A minibinder at the active-site face of thioredoxin

The surface covered by this binder is built around the tryptophan and prolines of a thioredoxin active-site motif, with an acidic patch and a stretch of loop alongside. The target was thioredoxin from Monodopsidaceae, and the binder was a three-helix protein of 63 residues. Every structure and every effect on binding described here was computed, and none was measured.

Target sequence: MSIRLICTHSIVGAGCSSSTMMMCITRPIRLAAFTKRASGRTFAAAAAEAEDKVVLAKDFKAFSDETTVNERVVAYFTASWCPPCRTISPVFSTLSSKYSDVKFLKIDVDANEEAASKSNIRTIPAFHFYRKGKLVGTFAGADEKKLTEGIEDLEGRP

Starting binder: DEKKIKKLAKKKEKEMKKLLKKNKGNKEVVYEKLYLFYKDLKKYGSKKETIEYMRYIINNVLQ

Folding the sequences together gives this model.
Amino acid sequence: MSIRLICTHSIVGAGCSSSTMMMCITRPIRLAAFTKRASGRTFAAAAAEAEDKVVLAKDFKAFSDETTVNERVVAYFTASWCPPCRTISPVFSTLSSKYSDVKFLKIDVDANEEAASKSNIRTIPAFHFYRKGKLVGTFAGADEKKLTEGIEDLEGRP
Amino acid sequence: DEKKIKKLAKKKEKEMKKLLKKNKGNKEVVYEKLYLFYKDLKKYGSKKETIEYMRYIINNVLQ
């Protein structure tokens, strides 16, 4: 098994004769690939930290600090068992890279029950918008349009 | 209490299936209740048990 930490690009040209079957499929997750031995934080773990700017608020103190210290915050309440959350989570992640002046917080209601309770969460996914430590808007549901609009409203003055 | 959380989980599963049927398969009505069901189960079990039962219920109801 070759040790390729990075997904190999599609290698055109080599397909003629010998290792043709190595095209694309070598990744199983490709194929075998993924990764060998020291595959630890290759894709999955690193992608979360390298690609987006979502911060996990692990407890209430972290949640409270982030909403207080940052001028613009969107707080996303989620859980691992939540089907509609799986749909909106990638969108939240993508938006976090696009709107760098907004702090994107993720709160797992299983791990951070106090933050969910004190925010009066009734359904998930839920999105709370803070400006200068004050809650200025909320909505619930996996609605990309409302999420994007709420973030853009935060970027509006003041 | 393992027995109580199991009984409650079965009860909640039935309630969700009934709700889904009543609403012609509209999954949104179930999604709206999931967090409430989670909190009810949480009263009787550990975090891990509650998460497992939530996944079980969701798989059986929402497929």
């Amino acid at each position: 098994m070759s040790i390729r930490l990075i997904c190999t690009h599609s290698i055109v040209g080599a397909g003629c004769s010998s290792s043709t079957m190595m095209m694309c499929i070598t990744r199983p997750i490709r194929l075998a690939a993924f990764t060998k031995r020291a595959s630890g934080r290759t894709f999955a773990a690193a992608a979360a930290e390298a690609e987006d700017k979502v911060v996990l608020a692990k407890d209430f103190k972290a949640f409270s600090d982030e909403t207080t210290v940052n001028e613009r915050v969107v707080a996303y309440f989620t859980a691992s068992w939540c089907p509609p959350c799986r749909t909106i989570s990638p969108v939240f992640s993508t938006l976090s890279s696009k709107y760098s002046d907004v702090k994107f917080l993720k709160i797992d209601v299983d791990a951070n029950e106090e933050a969910a309770s004190k925010s009066n969460i009734r359904t998930i996914p839920a999105f709370h918008f803070y400006r200068k430590g004050k809650l200025v808007g909320t909505f619930a549901g996996a609605d990309e349009k409302k999420l994007t609009e709420g973030i853009e409203d935060l970027e509006g003055r003041p | 209490d393992e027995k109580k959380i199991k009984k409650l989980a079965k009860k909640k599963e039935k309630e969700m299936k009934k709700l889904l049927k009543k609403n012609k398969g509209n999954k949104e009505v179930v999604y709206e209740k999931l967090y409430l069901f989670y909190k009810d189960l949480k009263k009787y079990g550990s975090k891990k048990e509650t998460i497992e039962y939530m996944r079980y219920i969701i798989n059986n109801v929402l497929q």

In the starting model, the binder's second and third helices made the interface. Its Tyr38, Ile51, Met54, Arg55 and Ile58 gathered around target Trp81. Binder Tyr31 lay on target Pro83 and Pro84, and binder Tyr35 on Val109, Ile121, Arg122 and Thr123. Binder Tyr38, Lys42 and Lys47 made polar contacts at the acidic patch of Asp110 and Glu113. Each variant was made from the parent sequence, meaning the best design up to that point, and compared with it.

Against the target, the Leu34Trp + Tyr35Phe variant was predicted to perform far worse than the parent sequence. No reliable complex emerged. Both positions lie in helix 2, where Leu34 had only grazed target Trp81 and Pro83, and Tyr35 had rested on Val109 and the loop from Ile121 to Thr123. An indole may have been too bulky at 34, or the hydroxyl may have been missed at 35, but the pair could not distinguish these possibilities.

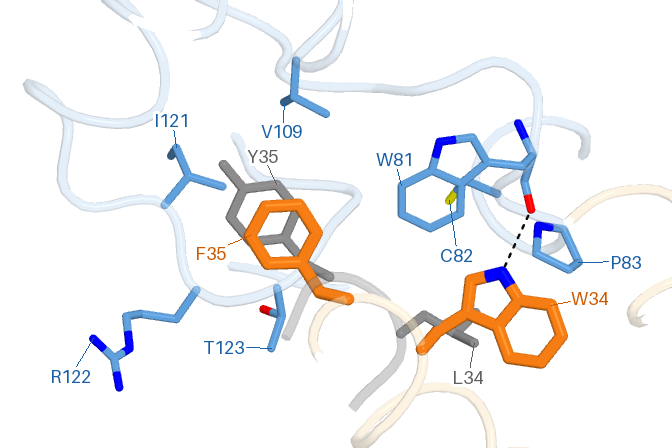
Leu34Trp + Tyr35Phe near target Trp81, Pro83, Val109 and Ile121 to Thr123, with old side chains in gray, new ones in orange and target residues in blue. Throughout, dashed lines are the polar contacts of just the one model drawn; only those that persist from model to model count as bonds in the text.

Glu32Asn + Leu34Ile, in the model, probably left the binder holding the target less tightly. Asn32 remained at the fringe, brushing target Thr123, while Ile34 now packed on Trp81. Binder Tyr35 gained target Ile124, and binder Tyr38 gained packing and a backbone hydrogen bond with Val109 but lost its hydrogen bond to Glu113. That loss may have outweighed the gains, though the contacts gave no clear explanation.

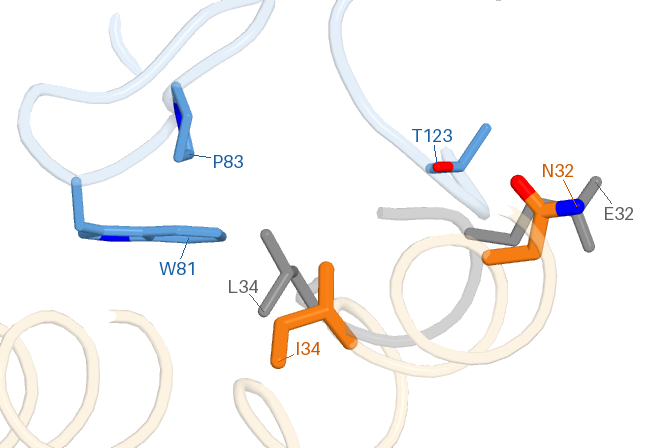
Glu32Asn + Leu34Ile beside target Trp81, Pro83 and Thr123.

Lys47Leu greatly weakened predicted binding, and the binder no longer had a dependable placement. Lys47, in helix 3, had lain against target Asp110 and donated a hydrogen bond to its backbone. Leucine offers neither a donor nor a positive charge, which presumably made it a poor neighbour for the acidic patch.

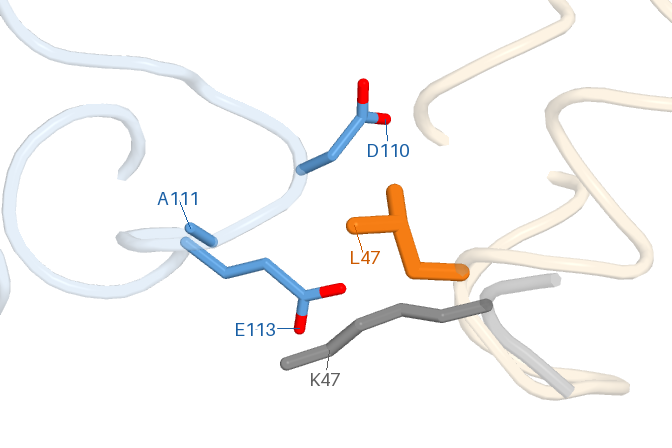
Lys47Leu, laid onto the parent's pose, with target Asp110, Ala111 and Glu113.

The Tyr31Lys + Ile51Leu variant was computed to perform much worse than the parent sequence, again without a credible complex. Tyr31 had covered the target's two prolines, and Ile51 had packed against Trp81 and Asp110. Lysine lacks the flat face that suits proline rings, and leucine branches differently from isoleucine, so either edit could have spoiled the fit.

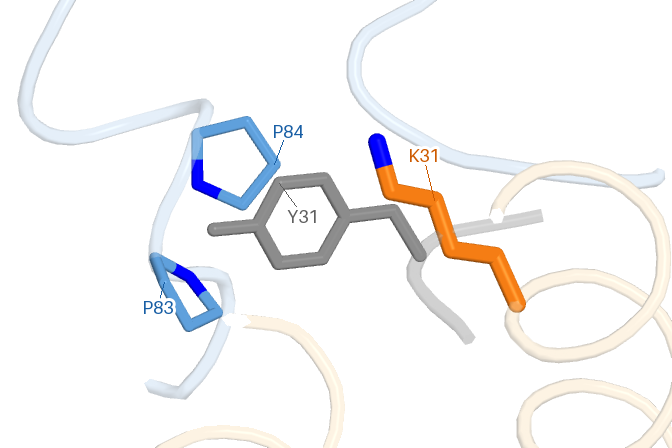
Tyr31Lys next to target Pro83 and Pro84.

Tyr31Val probably loosened the modelled binding. Valine kept contact with target Pro84 but not Pro83, and binder Tyr38 lost its hydrogen bond to Glu113. A small hydrophobic group apparently could not replace an aromatic ring wide enough to span both prolines.

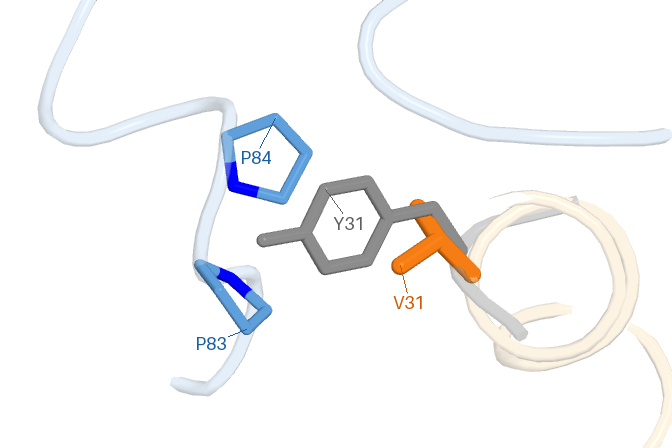
Tyr31Val next to target Pro83 and Pro84.

Lys47Tyr sharply weakened binding in the prediction. The tyrosine still packed on target Asp110, but the backbone hydrogen bond was gone. Together with the leucine result, this suggested that packing was not enough here, and that the position needed a flexible, positively charged donor.

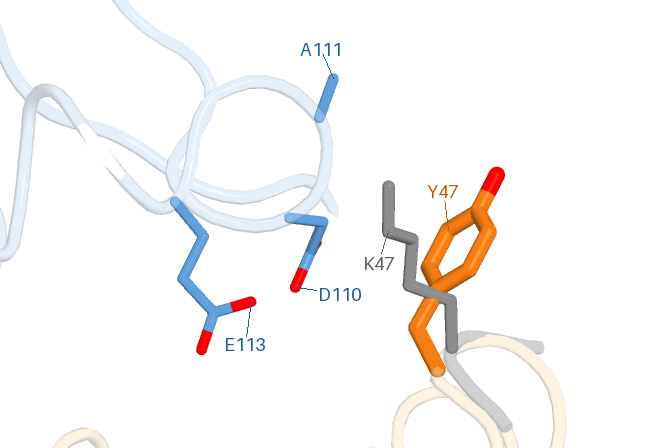
Lys47Tyr beside target Asp110, Ala111 and Glu113.

Against the target, Tyr38His + Ile51Arg was predicted to fare far worse than the parent sequence. His38 packed on and hydrogen-bonded to target Trp81 and Asp110 but missed Glu113, while Arg51 made no lasting contact where isoleucine had packed. Binder Tyr35 picked up Trp81, but Tyr31 lost Pro83 and Lys47 let go of Asp110. Such scattered changes suggested that the binder had shifted, though neither edit could be singled out.

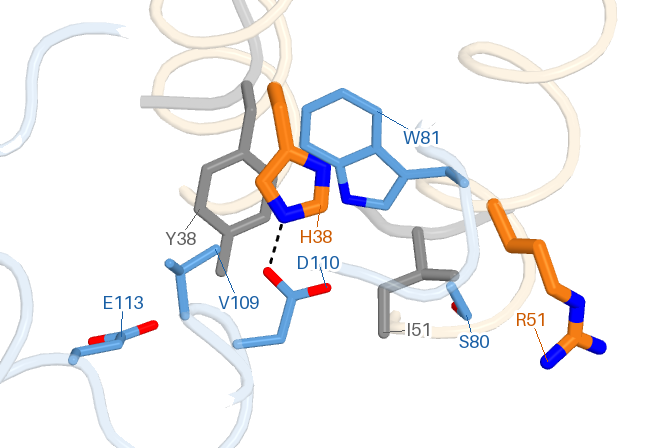
Tyr38His + Ile51Arg among target Ser80, Trp81, Val109, Asp110 and Glu113.

Tyr31Val + Lys47Tyr probably left the binder much less tightly bound, as the calculation found no convincing arrangement of the two proteins. Each edit had been unfavorable alone. Together they removed the ring over the target's prolines and the lysine at Asp110, plausibly loosening two separate parts of the interface.

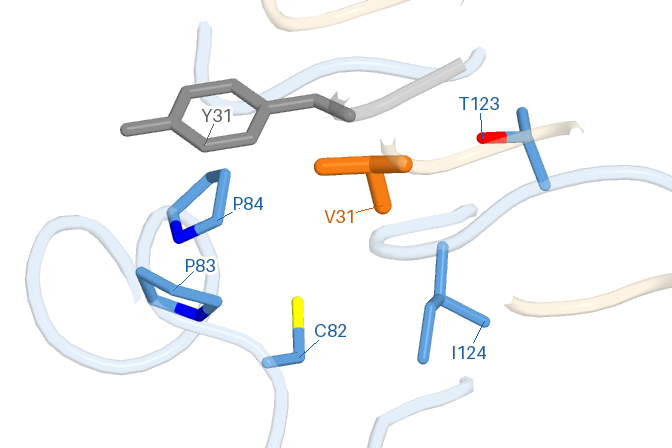
Tyr31Val with target Cys82, Pro83, Pro84, Thr123 and Ile124.

Lys42Arg strengthened predicted binding. This helix 2 position formed a salt bridge with target Glu113 both before and after, so no new partner accounted for the gain. Arginine reaches slightly farther, and its flat guanidinium can offer two hydrogen bonds to a carboxylate, which may have improved the existing bridge. The variant became the parent sequence.

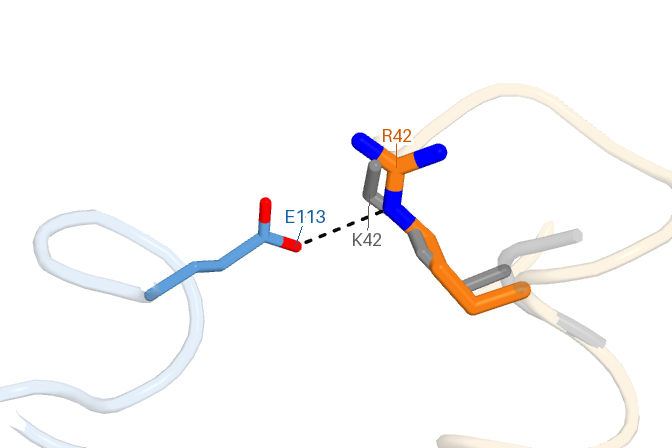
Lys42Arg facing target Glu113.

The Tyr38Lys + Lys47Arg variant was predicted to outperform this new parent. Tyr38 had hydrogen-bonded to target Asp110 and Glu113. Lys38 formed salt bridges with both, added a hydrogen bond to the Val109 backbone and still packed on Trp81. Arg47 kept the packing and backbone hydrogen bond at Asp110 and added a salt bridge to Glu113. Closer charge matching with the acidic patch was the likely reason, although the share of each edit was unknown. Both were carried forward with Arg42.

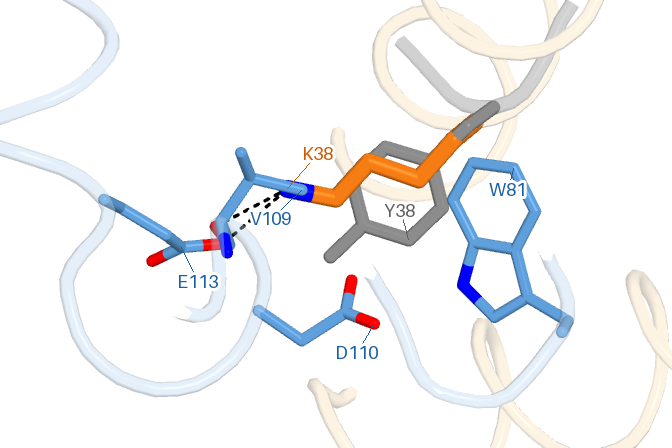
Tyr38Lys with target Trp81, Val109, Asp110 and Glu113.

Arg55Glu + Ile58Val probably left the modelled binding about as tight as before. In helix 3, Glu55 still packed on target Trp81 but lost arginine's hydrogen bond to Ser80, and the shorter Val58 kept Pro83 while losing Trp81. Those two contacts seemed to contribute little, and the parent sequence was retained.

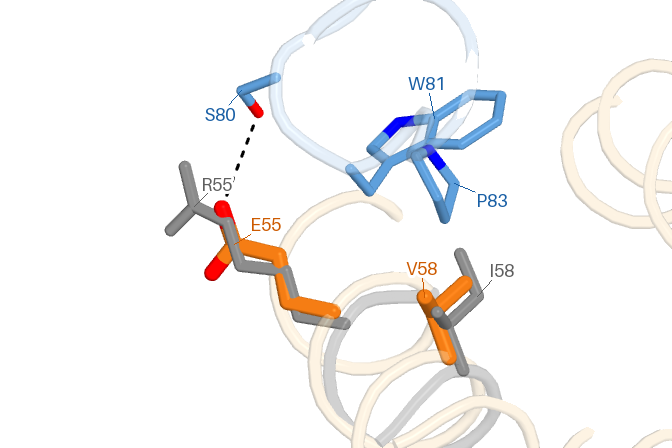
Arg55Glu + Ile58Val near target Ser80, Trp81 and Pro83.

Lys3Arg + Asp40Glu left predicted binding essentially unchanged. Position 3 in helix 1 and position 40 in helix 2 had no persistent contact with the target in either form. Both edits also preserved charge, so there was little for the target to sense.

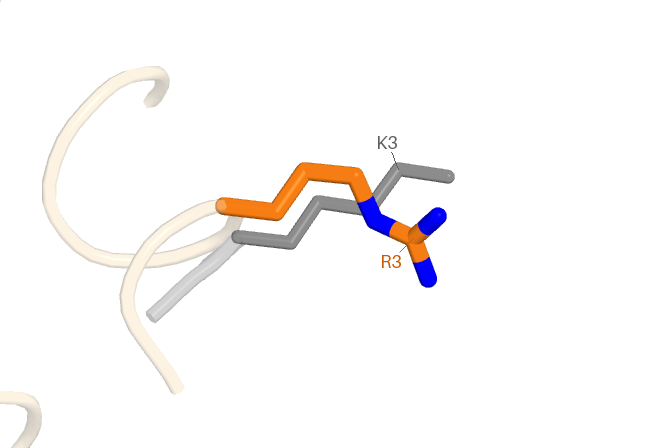
Lys3Arg, with no target residue close enough to be drawn.

Against the target, the Lys18Arg + Arg55Glu variant was computed to perform on par with the parent sequence. Position 18, in helix 1, stayed clear of the interface. Glu55 only skimmed target Ser80 and Trp81, where arginine had hydrogen-bonded and packed. Tolerating this charge reversal a second time suggested that position 55 was peripheral.

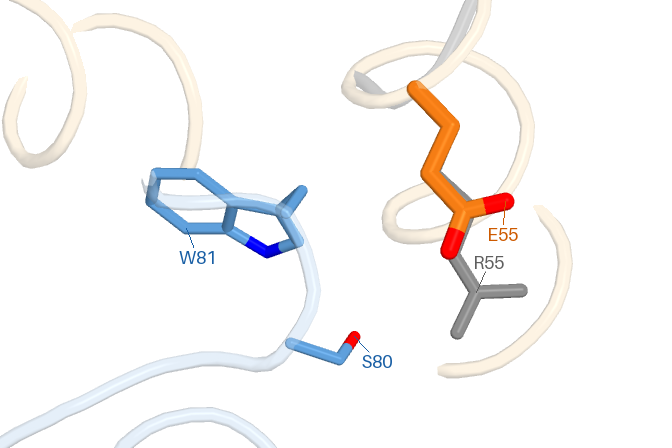
Arg55Glu beside target Ser80 and Trp81.

Leu36Pro + Ile58Val probably made the modelled binding far weaker, and no trustworthy complex was obtained. Leu36 had made only glancing contact with target Arg122, while Ile58 had packed on Trp81 and Pro83. Since Val58 had been tolerated in an earlier pair, suspicion fell on the proline. It lacks the amide hydrogen that a helix needs, and it may have distorted helix 2, which carried much of the interface.

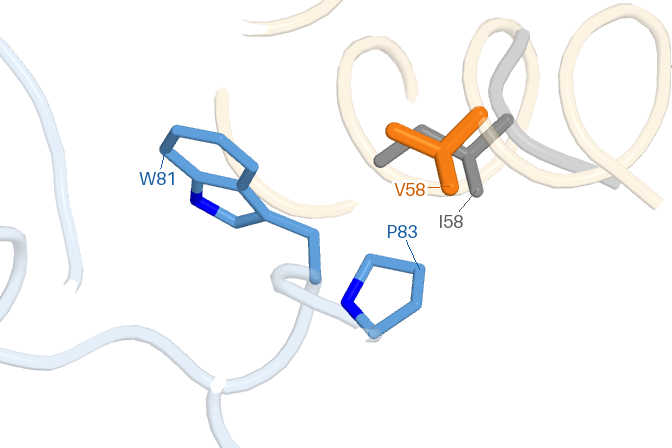
Ile58Val near target Trp81 and Pro83.

Lys10Arg + Lys24Gly made no appreciable difference to predicted binding. Position 10 lies in helix 1 and position 24 in the following loop, and neither engaged the target before or after. Glycine is often accommodated in loops, which may explain why losing that side chain went unnoticed.

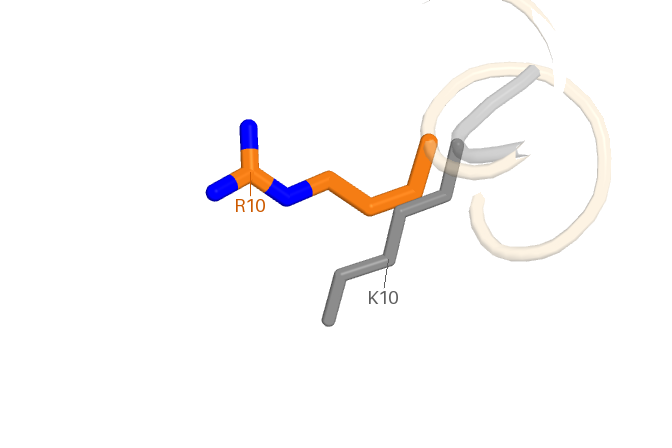
Lys10Arg, with no target residue near enough to be shown.

The Ile58Val variant was predicted to perform about as well as the parent sequence. Valine again held target Pro83 and gave up Trp81. Tested alone, the edit showed that this position could spare a methyl group, strengthening the case against Pro36 in the earlier pair. It brought no gain and was not kept.

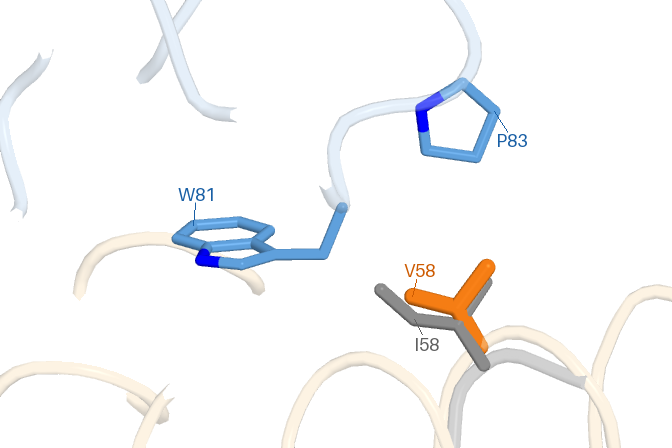
Ile58Val alongside target Trp81 and Pro83.

Glu32Ser + Lys38Leu probably left the binder gripping the target far less tightly in the model. Ser32 made a backbone hydrogen bond with target Thr123, which glutamate had hardly touched, and binder Tyr35 gained Trp81. Leu38 still packed on Trp81 but lost both salt bridges and the hydrogen bond to Val109. Placing a hydrocarbon beside two carboxylates was the likelier cause, although the edit at 32 could not be excluded.

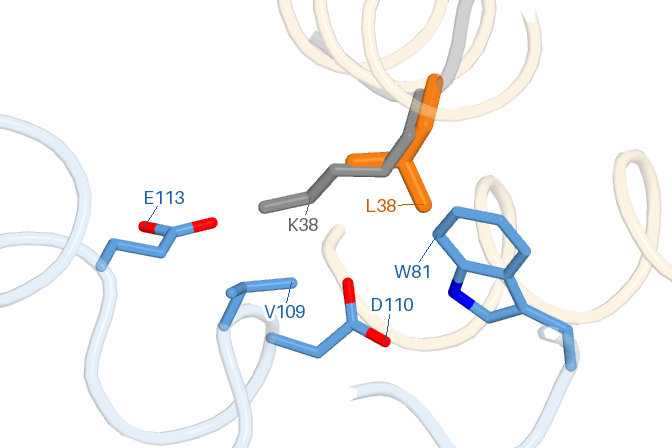
Lys38Leu with target Trp81, Val109, Asp110 and Glu113.

The best design overall was therefore the one carrying Tyr38Lys + Lys42Arg + Lys47Arg. Its interface was modelled with confidence, and it was predicted to bind far better than the starting design.

Final binder: DEKKIKKLAKKKEKEMKKLLKKNKGNKEVVYEKLYLFKKDLRKYGSRKETIEYMRYIINNVLQ

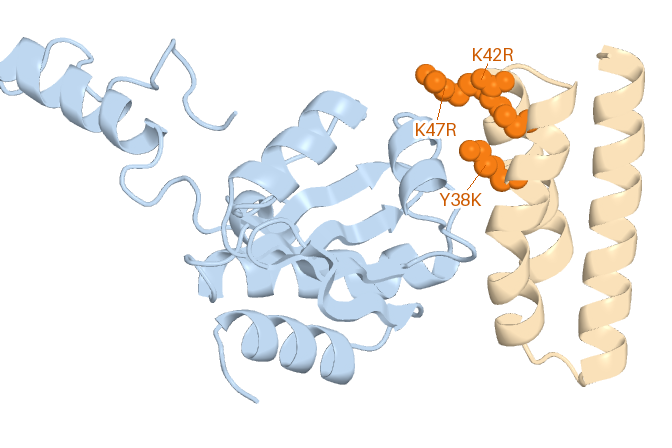
The final complex, with the target in pale blue, the binder in pale orange and the side chains that differ from the start as orange spheres.

For this target, the predictions favor long, positively charged side chains at the acidic patch. Binder Lys38, Arg42 and Arg47 all reached target Glu113, while Lys38 also bridged to Asp110 and Arg47 hydrogen-bonded to its backbone. Beside this cluster, they favor an aromatic ring at binder position 31, spanning target Pro83 and Pro84. The rest of the interface was carried by binder Tyr35, on Val109 and the Ile121 to Thr123 loop, and by the hydrophobic Leu34, Ile51 and Met54 around Trp81. These are best kept, with the caution that positions 34, 35 and 51 were changed only in pairs and Met54 was never tested.

Binder positions 55 and 58 tolerated the edits tried, and edits away from the interface offered no gain. The predictions argue against leucine or tyrosine at 47 and a small side chain at 31. Less directly, they also discourage leucine at 38, a large ring at 34, a charge at 31 or 51, and proline within helix 2.